# Designing a minibinder against a BclA C-terminal domain-containing protein

The target is a BclA C-terminal domain-containing protein from Geomicrobium, possibly just one domain of it.

Target sequence: MGNYFNSRHFRHCEDGIEINNNLINGPGVVGTGTIPTTPTVPTTPPGDLSFGIFNTVTATVAAGANVPLDTNTTLIGTAISHAPGDAEIVLNEPGTYSITYTAVATGLTVGDAVGLQILQDATLIPGSATTGTSPATLTGSATVTVTTVPSVVVLNNTNDATLTDVTVNVSKTA

Starting minibinder: SLDDVESIERTDERLRGRDRVLFRLRSKDGTIRDKFFSKYADIIEENYKRRFPGKPFRTIPPNYN

Modelled complex:
């Protein structure tokens, strides 16, 4: 009998008000006190905690290349997905996300420029870029608005560098 | 930022049995940056076109010579 929530299984109730539990072999329709099937409602959506922390211990990254993120230290919910080793973080729900990053950047020579920034769908998010002179700790952030899903974000490296202790945090905030 | 994208050119390549998509990004100042994608290229292209309908996006055939 497999999956019998189908309508053939719901018999008409002939008379009476029956108890509302589905154990009754009541066929059919009882005068149902169900009035609205209110769609409604659940008004208590589960708390949608959506949060990811992604780490790379070390990576040597060419100028213009995206930073690979080797480890999903934390990944909660389905709004944020990431495969270990990918640079790309995929945002699967419309809304607003907060992203922060930190890394130690060592360029080819002391004093060389180093930089990190966040791209959403290949486009720089204004305000997300941080620059420094090697060696430097680069810390930055972005607010990302997603209207069409899925959307792809990356941490993008602007100058040849070895990046160590890379941490990227992503939270859905609305 | 100095790296604002004004246009994107896409080239689909197949190299050693792997698919690779090159996005060539041009900034306002004429700076060109190449970025390589594979499994996310179609998503990125669609989102770019939807967000920035006035910015050029072109697909260029690959040169395998």
């Amino acid at each position: 009998m497999g999956n019998y929530f189908n309508s053939r299984h719901f018999r008409h109730c002939e008379d009476g008000i029956e108890i509302n539990n589905n154990l009754i072999n009541g066929p059919g329709v009882v005068g149902t006190g169900t009035i609205p099937t209110t769609p409604t409602v659940p008004t208590t959506p589960p708390g949608d905690l959506s949060f990811g922390i992604f780490n790379t211990v070390t990576a040597t990254v060419a100028a213009g290349a995206n930073v690979p993120l080797d480890t999903n230290t934390t990944l909660i919910g389905t709004a944020i997905s990431h495969a270990p080793g990918d640079a790309e973080i995929v945002l699967n729900e419309p809304g607003t996300y907060s992203i922060t990053y930190t890394a130690v950047a060592t360029g080819l020579t002391v004093g060389d420029a180093v930089g990190l920034q966040i791209l959403q769908d290949a486009t720089l998010i204004p305000g997300s870029a941080t620059t420094g002179t090697s060696p430097a700790t680069l810390t930055g952030s972005a607010t990302v608005t997603v209207t069409t899903v899925p959307s792809v974000v990356v941490l993008n490296n602007t100058n040849d560098a070895t990046l160590t202790d890379v941490t990227v945090n992503v939270s859905k905030t609305a | 930022s100095l790296d604002d994208v004004e246009s994107i050119e896409r080239t689909d390549e197949r190299l050693r049995g792997r698919d690779r998509v090159l996005f060539r990004l041009r900034s306002k100042d004429g700076t060109i940056r190449d970025k390589f994608f594979s499994k996310y290229a179609d998503i990125i292209e669609e989102n770019y076109k939807r967000r920035f309908p006035g910015k050029p996006f072109r697909t260029i055939p690959p040169n395998y010579n």

All structures and binding effects here are computed predictions, not laboratory measurements.

## Mutant 1

Does F36Y, in the binder's third strand, favour predicted binding or disfavour it?

Disfavours it. The mutation adds a hydroxyl to the ring, but neither version docks convincingly, so no contact explains the decline. The starting design remains the template, the best design so far, on which each mutant is built.

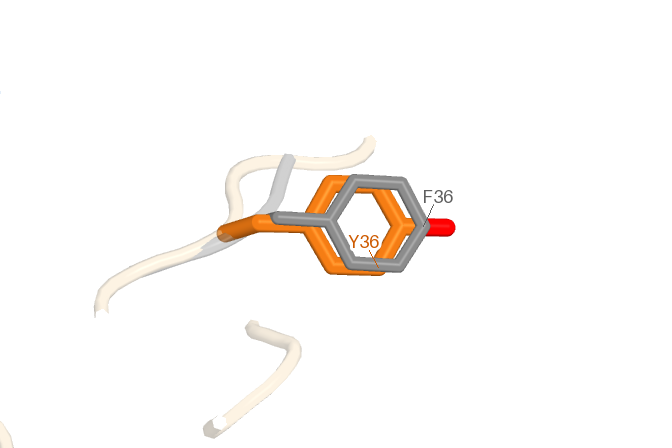
F36Y, with the old side chain gray and the new one orange; target residues, blue in close-ups, are too distant to appear. Each close-up shows one of several predicted models, with close polar atoms joined by dashes; the discussion ignores those that don't recur across predictions.

## Mutant 2

Could K35N in the third strand, with I44R, N47K and R51E in the helix, give the binder a tighter predicted hold?

No, a looser one. All four mutations alter charge, but with no reliable pose before or after, the cause is unclear. The template stays.

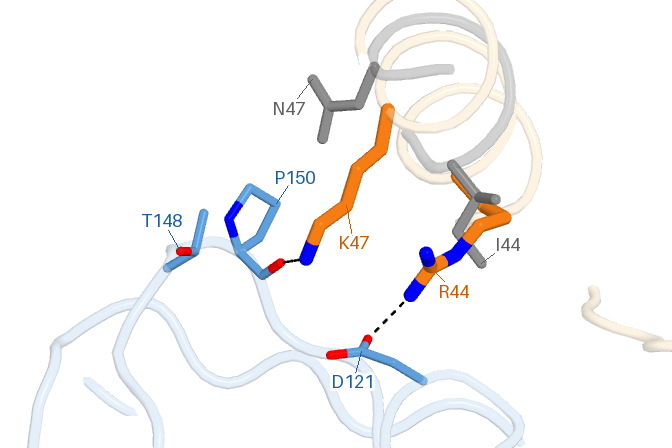
I44R and N47K beside target D121, T148 and P150.

## Mutant 3

Give a verdict on the helix mutation Y48L: tighter, looser or the same predicted binding?

Much tighter. A credible pose appears, with L48 grazing target D121, A122 and T123. Such light contact suggests that the gain comes from removing a bulky ring, perhaps letting the helix settle against this target loop. This mutant becomes the template.

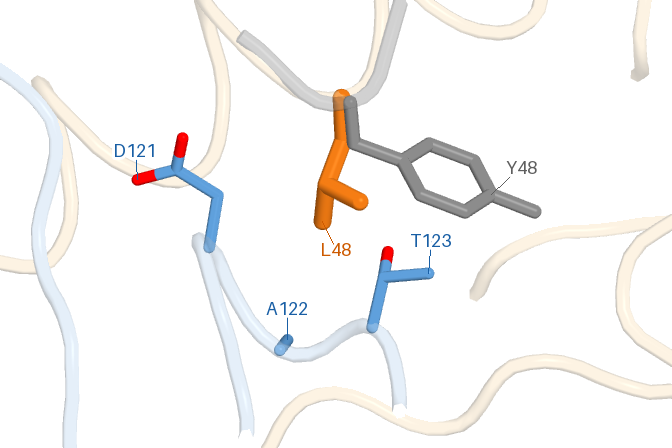
Y48L beside target D121, A122 and T123.

## Mutant 4

Does Y40I, in the loop before the binder's helix, improve modelled binding, or is it a liability?

It's a serious liability. Y40 hydrogen-bonds to target D86 and lies against E88, V90 and V152. Isoleucine has neither the hydroxyl nor the broad ring, which may be why the mutant has no dependable pose. Y40 stays.

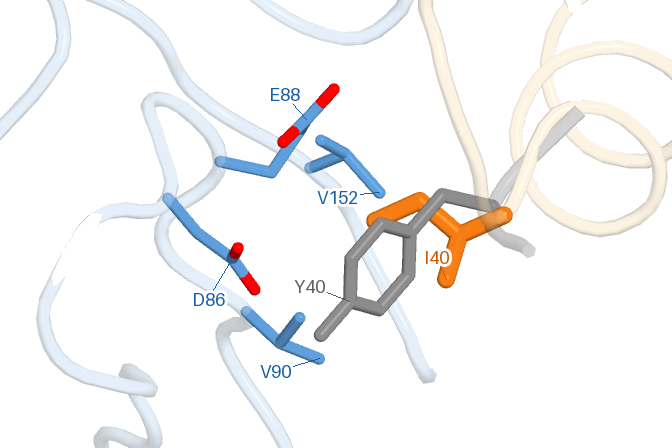
Y40I beside target D86, E88, V90 and V152.

## Mutant 5

Does R51L, in the helix, favour predicted binding or disfavour it?

Neither, it seems. Arginine and leucine both just brush target T123, so the charge appears dispensable. Binder D34 loses contact with target A122, and binder F36 with E88, at no evident cost. The template keeps R51.

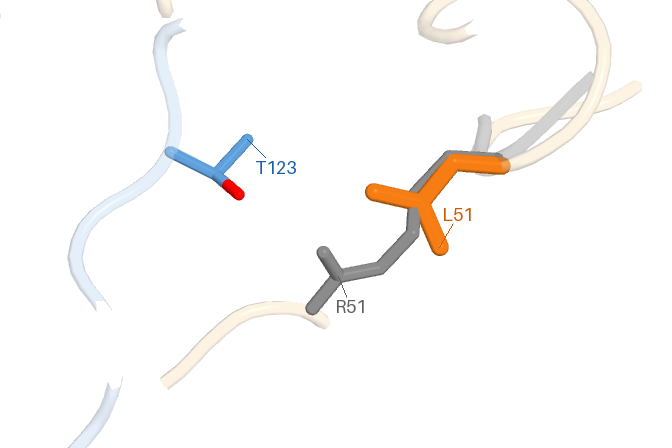
R51L beside target T123.

## Mutant 6

Could L48W give the binder a tighter computed hold on the target?

No, a far looser one. Leucine sits lightly against target D121, A122 and T123, whereas tryptophan leaves the docking uncertain. Tyrosine also fares poorly here, so large rings probably do not fit. L48 stays.

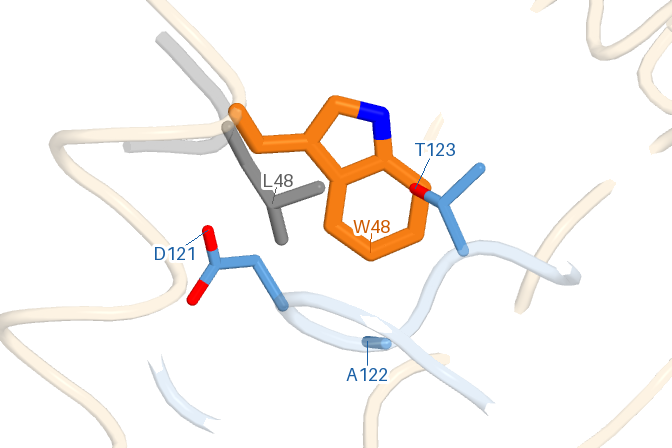
L48W beside target D121, A122 and T123.

## Mutant 7

Is predicted binding tighter, looser or the same with I44V in the helix?

Much looser. I44 rests against target D121 and V152, and with valine no trustworthy pose remains. Valine is only one carbon smaller, suggesting that this position needs enough reach to fill the space between helix and target. I44 stays.

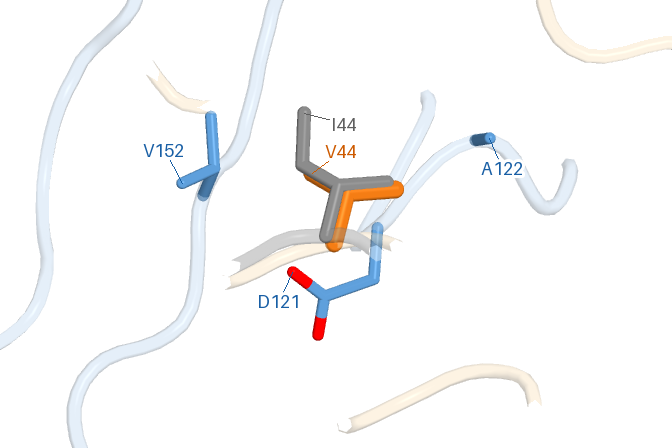
I44V beside target D121, A122 and V152.

## Mutant 8

Do L25M, F36Y, Y40F and R51F together improve predicted binding, or are they a liability?

They're a major liability, leaving no clear pose. In the template, second-strand L25 skims target A122 and T123, F36 meets E88, A122, V152 and V154, and R51 brushes T123. Y40F removes the hydroxyl that can bond to target D86, a plausible cost, but no mutation can be singled out. None is kept.

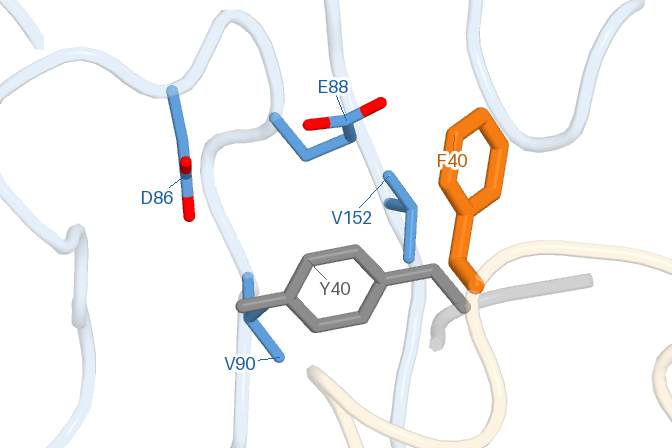
Y40F beside target D86, E88, V90 and V152.

## Mutant 9

Does the helix mutation I43F favour modelled binding or disfavour it?

Strongly disfavours it. Both side chains touch target P150, but the pose shifts, perhaps to accommodate the ring. Binder K35 and F37 gain contacts with target A122 and V152, respectively, while binder L2, D34 and F36 lose theirs with T123, A122 and E88. I43 stays.

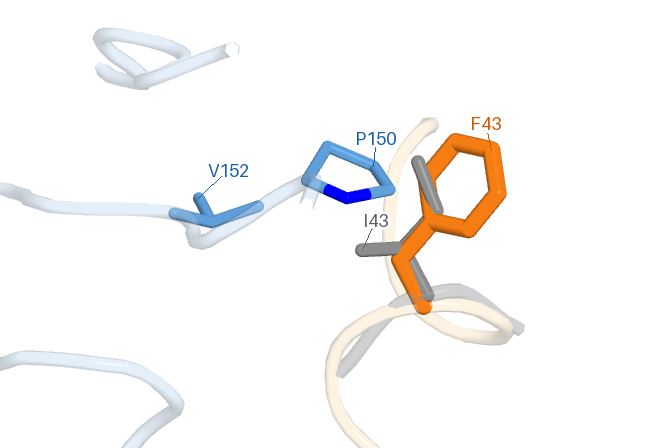
I43F beside target P150 and V152.

## Mutant 10

Could N47Y, in the helix, tighten the binder's predicted grip?

No, it loosens it greatly. N47 nestles against target D121 and hydrogen-bonds to both that residue and the backbone of P150. Its compact amide suits this bridging role. Tyrosine is probably too long for it, and the pose becomes unreliable. N47 stays.

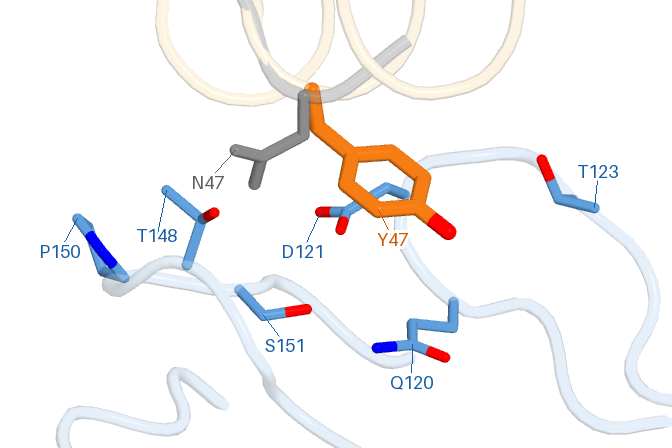
N47Y near target Q120, D121, T123, T148, P150 and S151.

## Mutant 11

Give a verdict on F36Y, now alongside L48: tighter, looser or the same predicted binding?

Much tighter. F36 lies against target E88, A122, V152 and V154, whereas Y36 gives up these contacts and hydrogen-bonds through its backbone to target N66. Binder F37 takes over A122 and V154, binder K35 reaches L119, and binder F23 and D34 leave A122.

The hydroxyl may disfavour burying the ring and so encourage the strand to reseat. The same mutation hurts in mutant 1, so its value evidently depends on the rest of the binder. This mutant becomes the template.

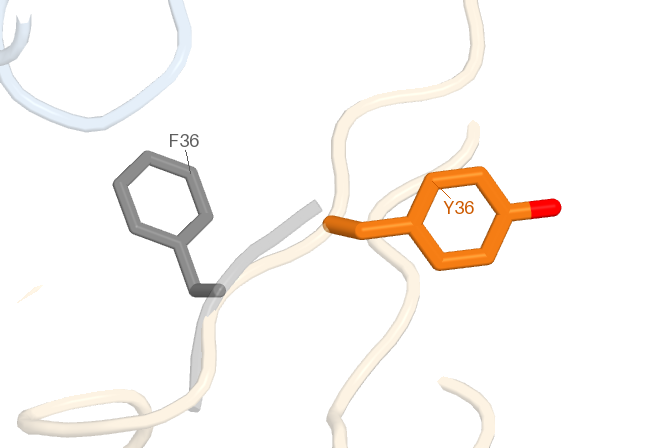
F36Y, with no target residue near enough to be drawn.

## Mutant 12

Does R16E, in a binder loop, improve computed binding, or is it a liability?

Neither; it's about neutral. Neither side chain makes lasting contact with the target, which probably explains why reversing the charge matters so little. The template keeps R16.

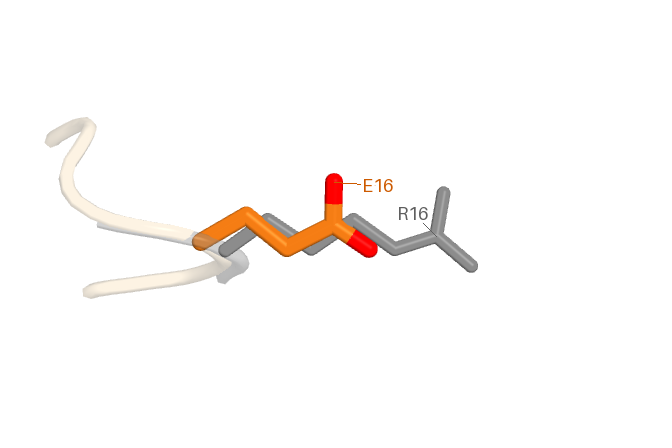
R16E, with no target residue near enough to be drawn.

## Mutant 13

Do F37N, K39L, I43L and N47Q together favour predicted binding or disfavour it?

They disfavour it heavily, and no convincing pose survives. In the template, third-strand F37 covers target E88, A122 and V154, loop residue K39 forms a salt bridge with D86, I43 touches P150 and V152, and N47 links D121 to P150. Losing the ring, losing the charge, moving a branch or lengthening the amide could each contribute. All four are dropped.

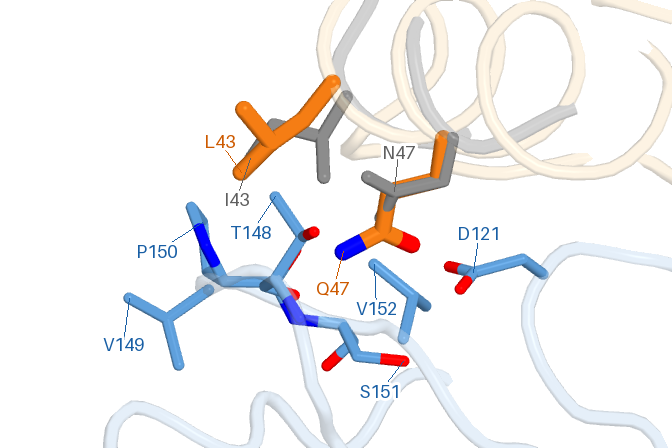
N47Q and I43L near target D121, T148, P150 and V152.

## Mutant 14

Could Y36F, K39S, I43V and L48F give the binder a tighter modelled hold?

No, a far looser one, without a credible pose. Y36F undoes an earlier gain, and serine cannot replace the salt bridge from K39 to target D86. Valine offers less surface to target P150 and V152, while L48F returns a ring beside target D121 to T123. These possible costs cannot be separated, and the template stays.

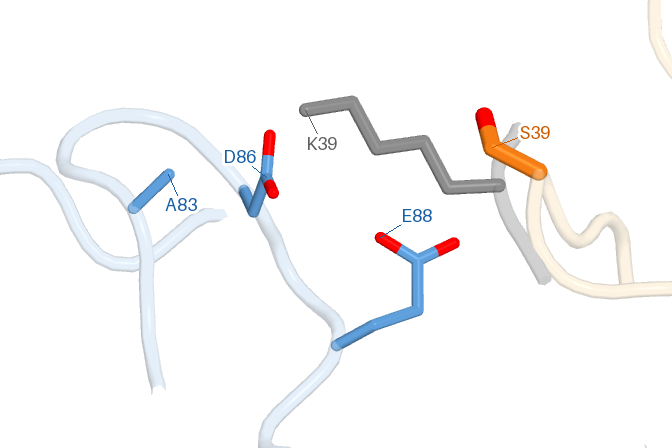
K39S near target A83, D86 and E88.

## Mutant 15

With R14K, K35Y, R51K and I60L, is predicted binding tighter, looser or the same?

Tighter. K35 touches only target L119, while the broader Y35 spans L119, A122 and N156. K51 hydrogen-bonds to target T123, which arginine only grazes. Positions 14, in the first strand, and 60, in a loop, make no steady target contact before or after.

Binder Y36 adds packing and a backbone-to-backbone hydrogen bond with target G64, and binder F23 regains A122, though binder I43 loses V152. No single mutation can take the credit, and all four enter the template.

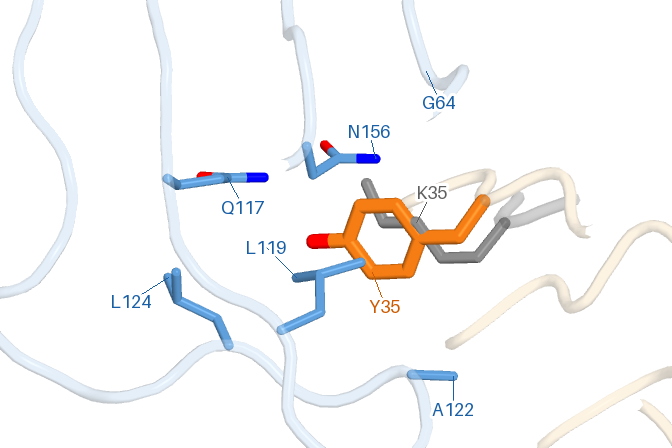
K35Y among target G64, Q117, L119, A122, L124 and N156.

## Mutant 16

Do L25F, F37N, I44L and K51Y improve predicted binding, or are they a liability?

They're a large liability. Binder position 25 moves from target T123 to A122, and N37 trades the ring's packing on A122 and V154 for a hydrogen bond to E88. L44 keeps target D121 but loses V152, while Y51 bonds to D121 instead of T123.

Binder R33 and Y35 gain hydrogen bonds to the target's A122 backbone and N66, but the F23–A122, Y35–N156 and Y36–G64 backbone links between binder and target disappear. New polar contacts may be poor compensation for lost hydrophobic packing, though no one mutation is isolated. The template stays.

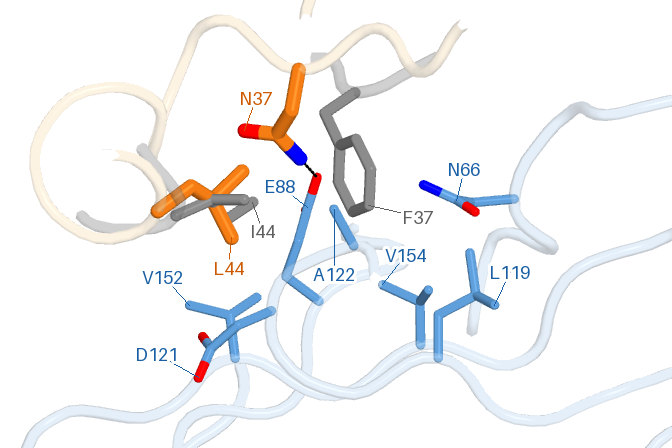
F37N and I44L near target E88, D121, A122, V152 and V154.

## Mutant 17

Does Y35V favour computed binding or disfavour it?

Neither, apparently. Valine keeps target L119 but gives up A122 and N156. Binder Y36 loses target G64 and binder F23 loses A122, while binder L25 and F37 pick up A122 and E88, respectively. The ring therefore looks optional, and its extra contacts alone are unlikely to explain mutant 15. The template keeps Y35.

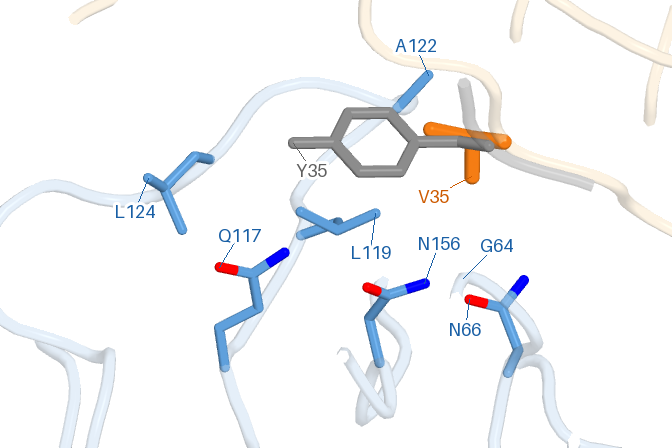
Y35V among target G64, N66, L119, A122 and N156.

## Mutant 18

Could I44L on its own give the binder a tighter predicted hold?

No, the hold stays similar. Leucine preserves the packing against target D121 and V152, although binder F23 loses A122. Since the smaller valine fares badly, size seems to matter more here than branching. I44L alone is also unlikely to explain mutant 16. The template keeps I44.

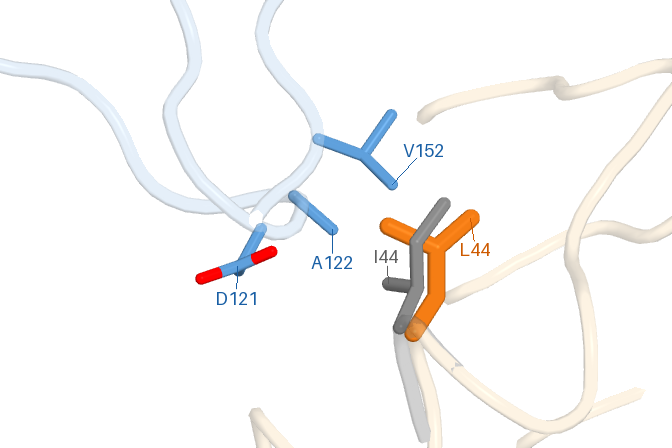
I44L beside target D121, A122 and V152.

## What this target wants from a binder

The best design is mutant 15, which carries R14K, K35Y, F36Y, Y48L, R51K and I60L. It has a confidently modelled interface and is predicted to bind far better than the start.

Final sequence: SLDDVESIERTDEKLRGRDRVLFRLRSKDGTIRDYYFSKYADIIEENLKRKFPGKPFRTLPPNYN

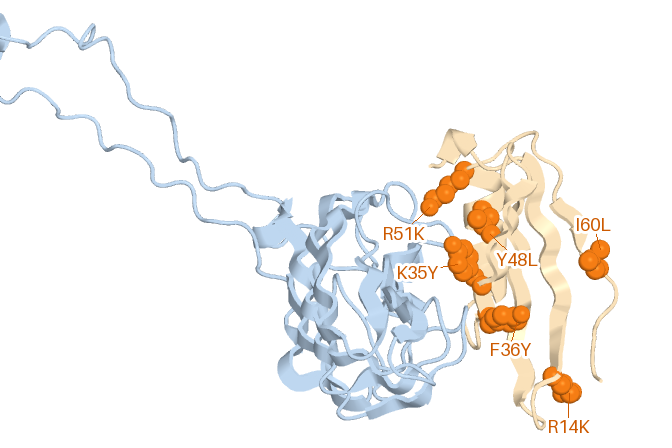
The final complex, with the target pale blue, the binder pale orange and side chains that differ from the start as orange spheres.

The predictions favour a strand, a loop and a helix working together. In the binder's third strand, position 35 covers target L119 with either tyrosine or valine. Tyrosine is preferred at 36 once L48 is present, with its backbone bonding to target G64 and N66. F37 supplies a hydrophobic ring over target A122 and V154.

In the binder's loop, S38 hydrogen-bonds to target E88, and positively charged K39 pairs with D86. Y40 spreads over target E88, V90 and V152, a role isoleucine does not fill.

Along the binder's helix, the predictions favour a close fit: isoleucine at 43 against target P150, isoleucine or leucine at 44 against D121 and V152, asparagine at 47 bridging D121 and the P150 backbone, and leucine at 48 beside A122. Position 51, near target T123, is more tolerant.

The predictions argue against aromatic rings at binder positions 43, 47 and 48, and against shrinking 44 to valine. Removing the F37 ring or the K39 charge also looks risky, although those mutations appear only in combinations.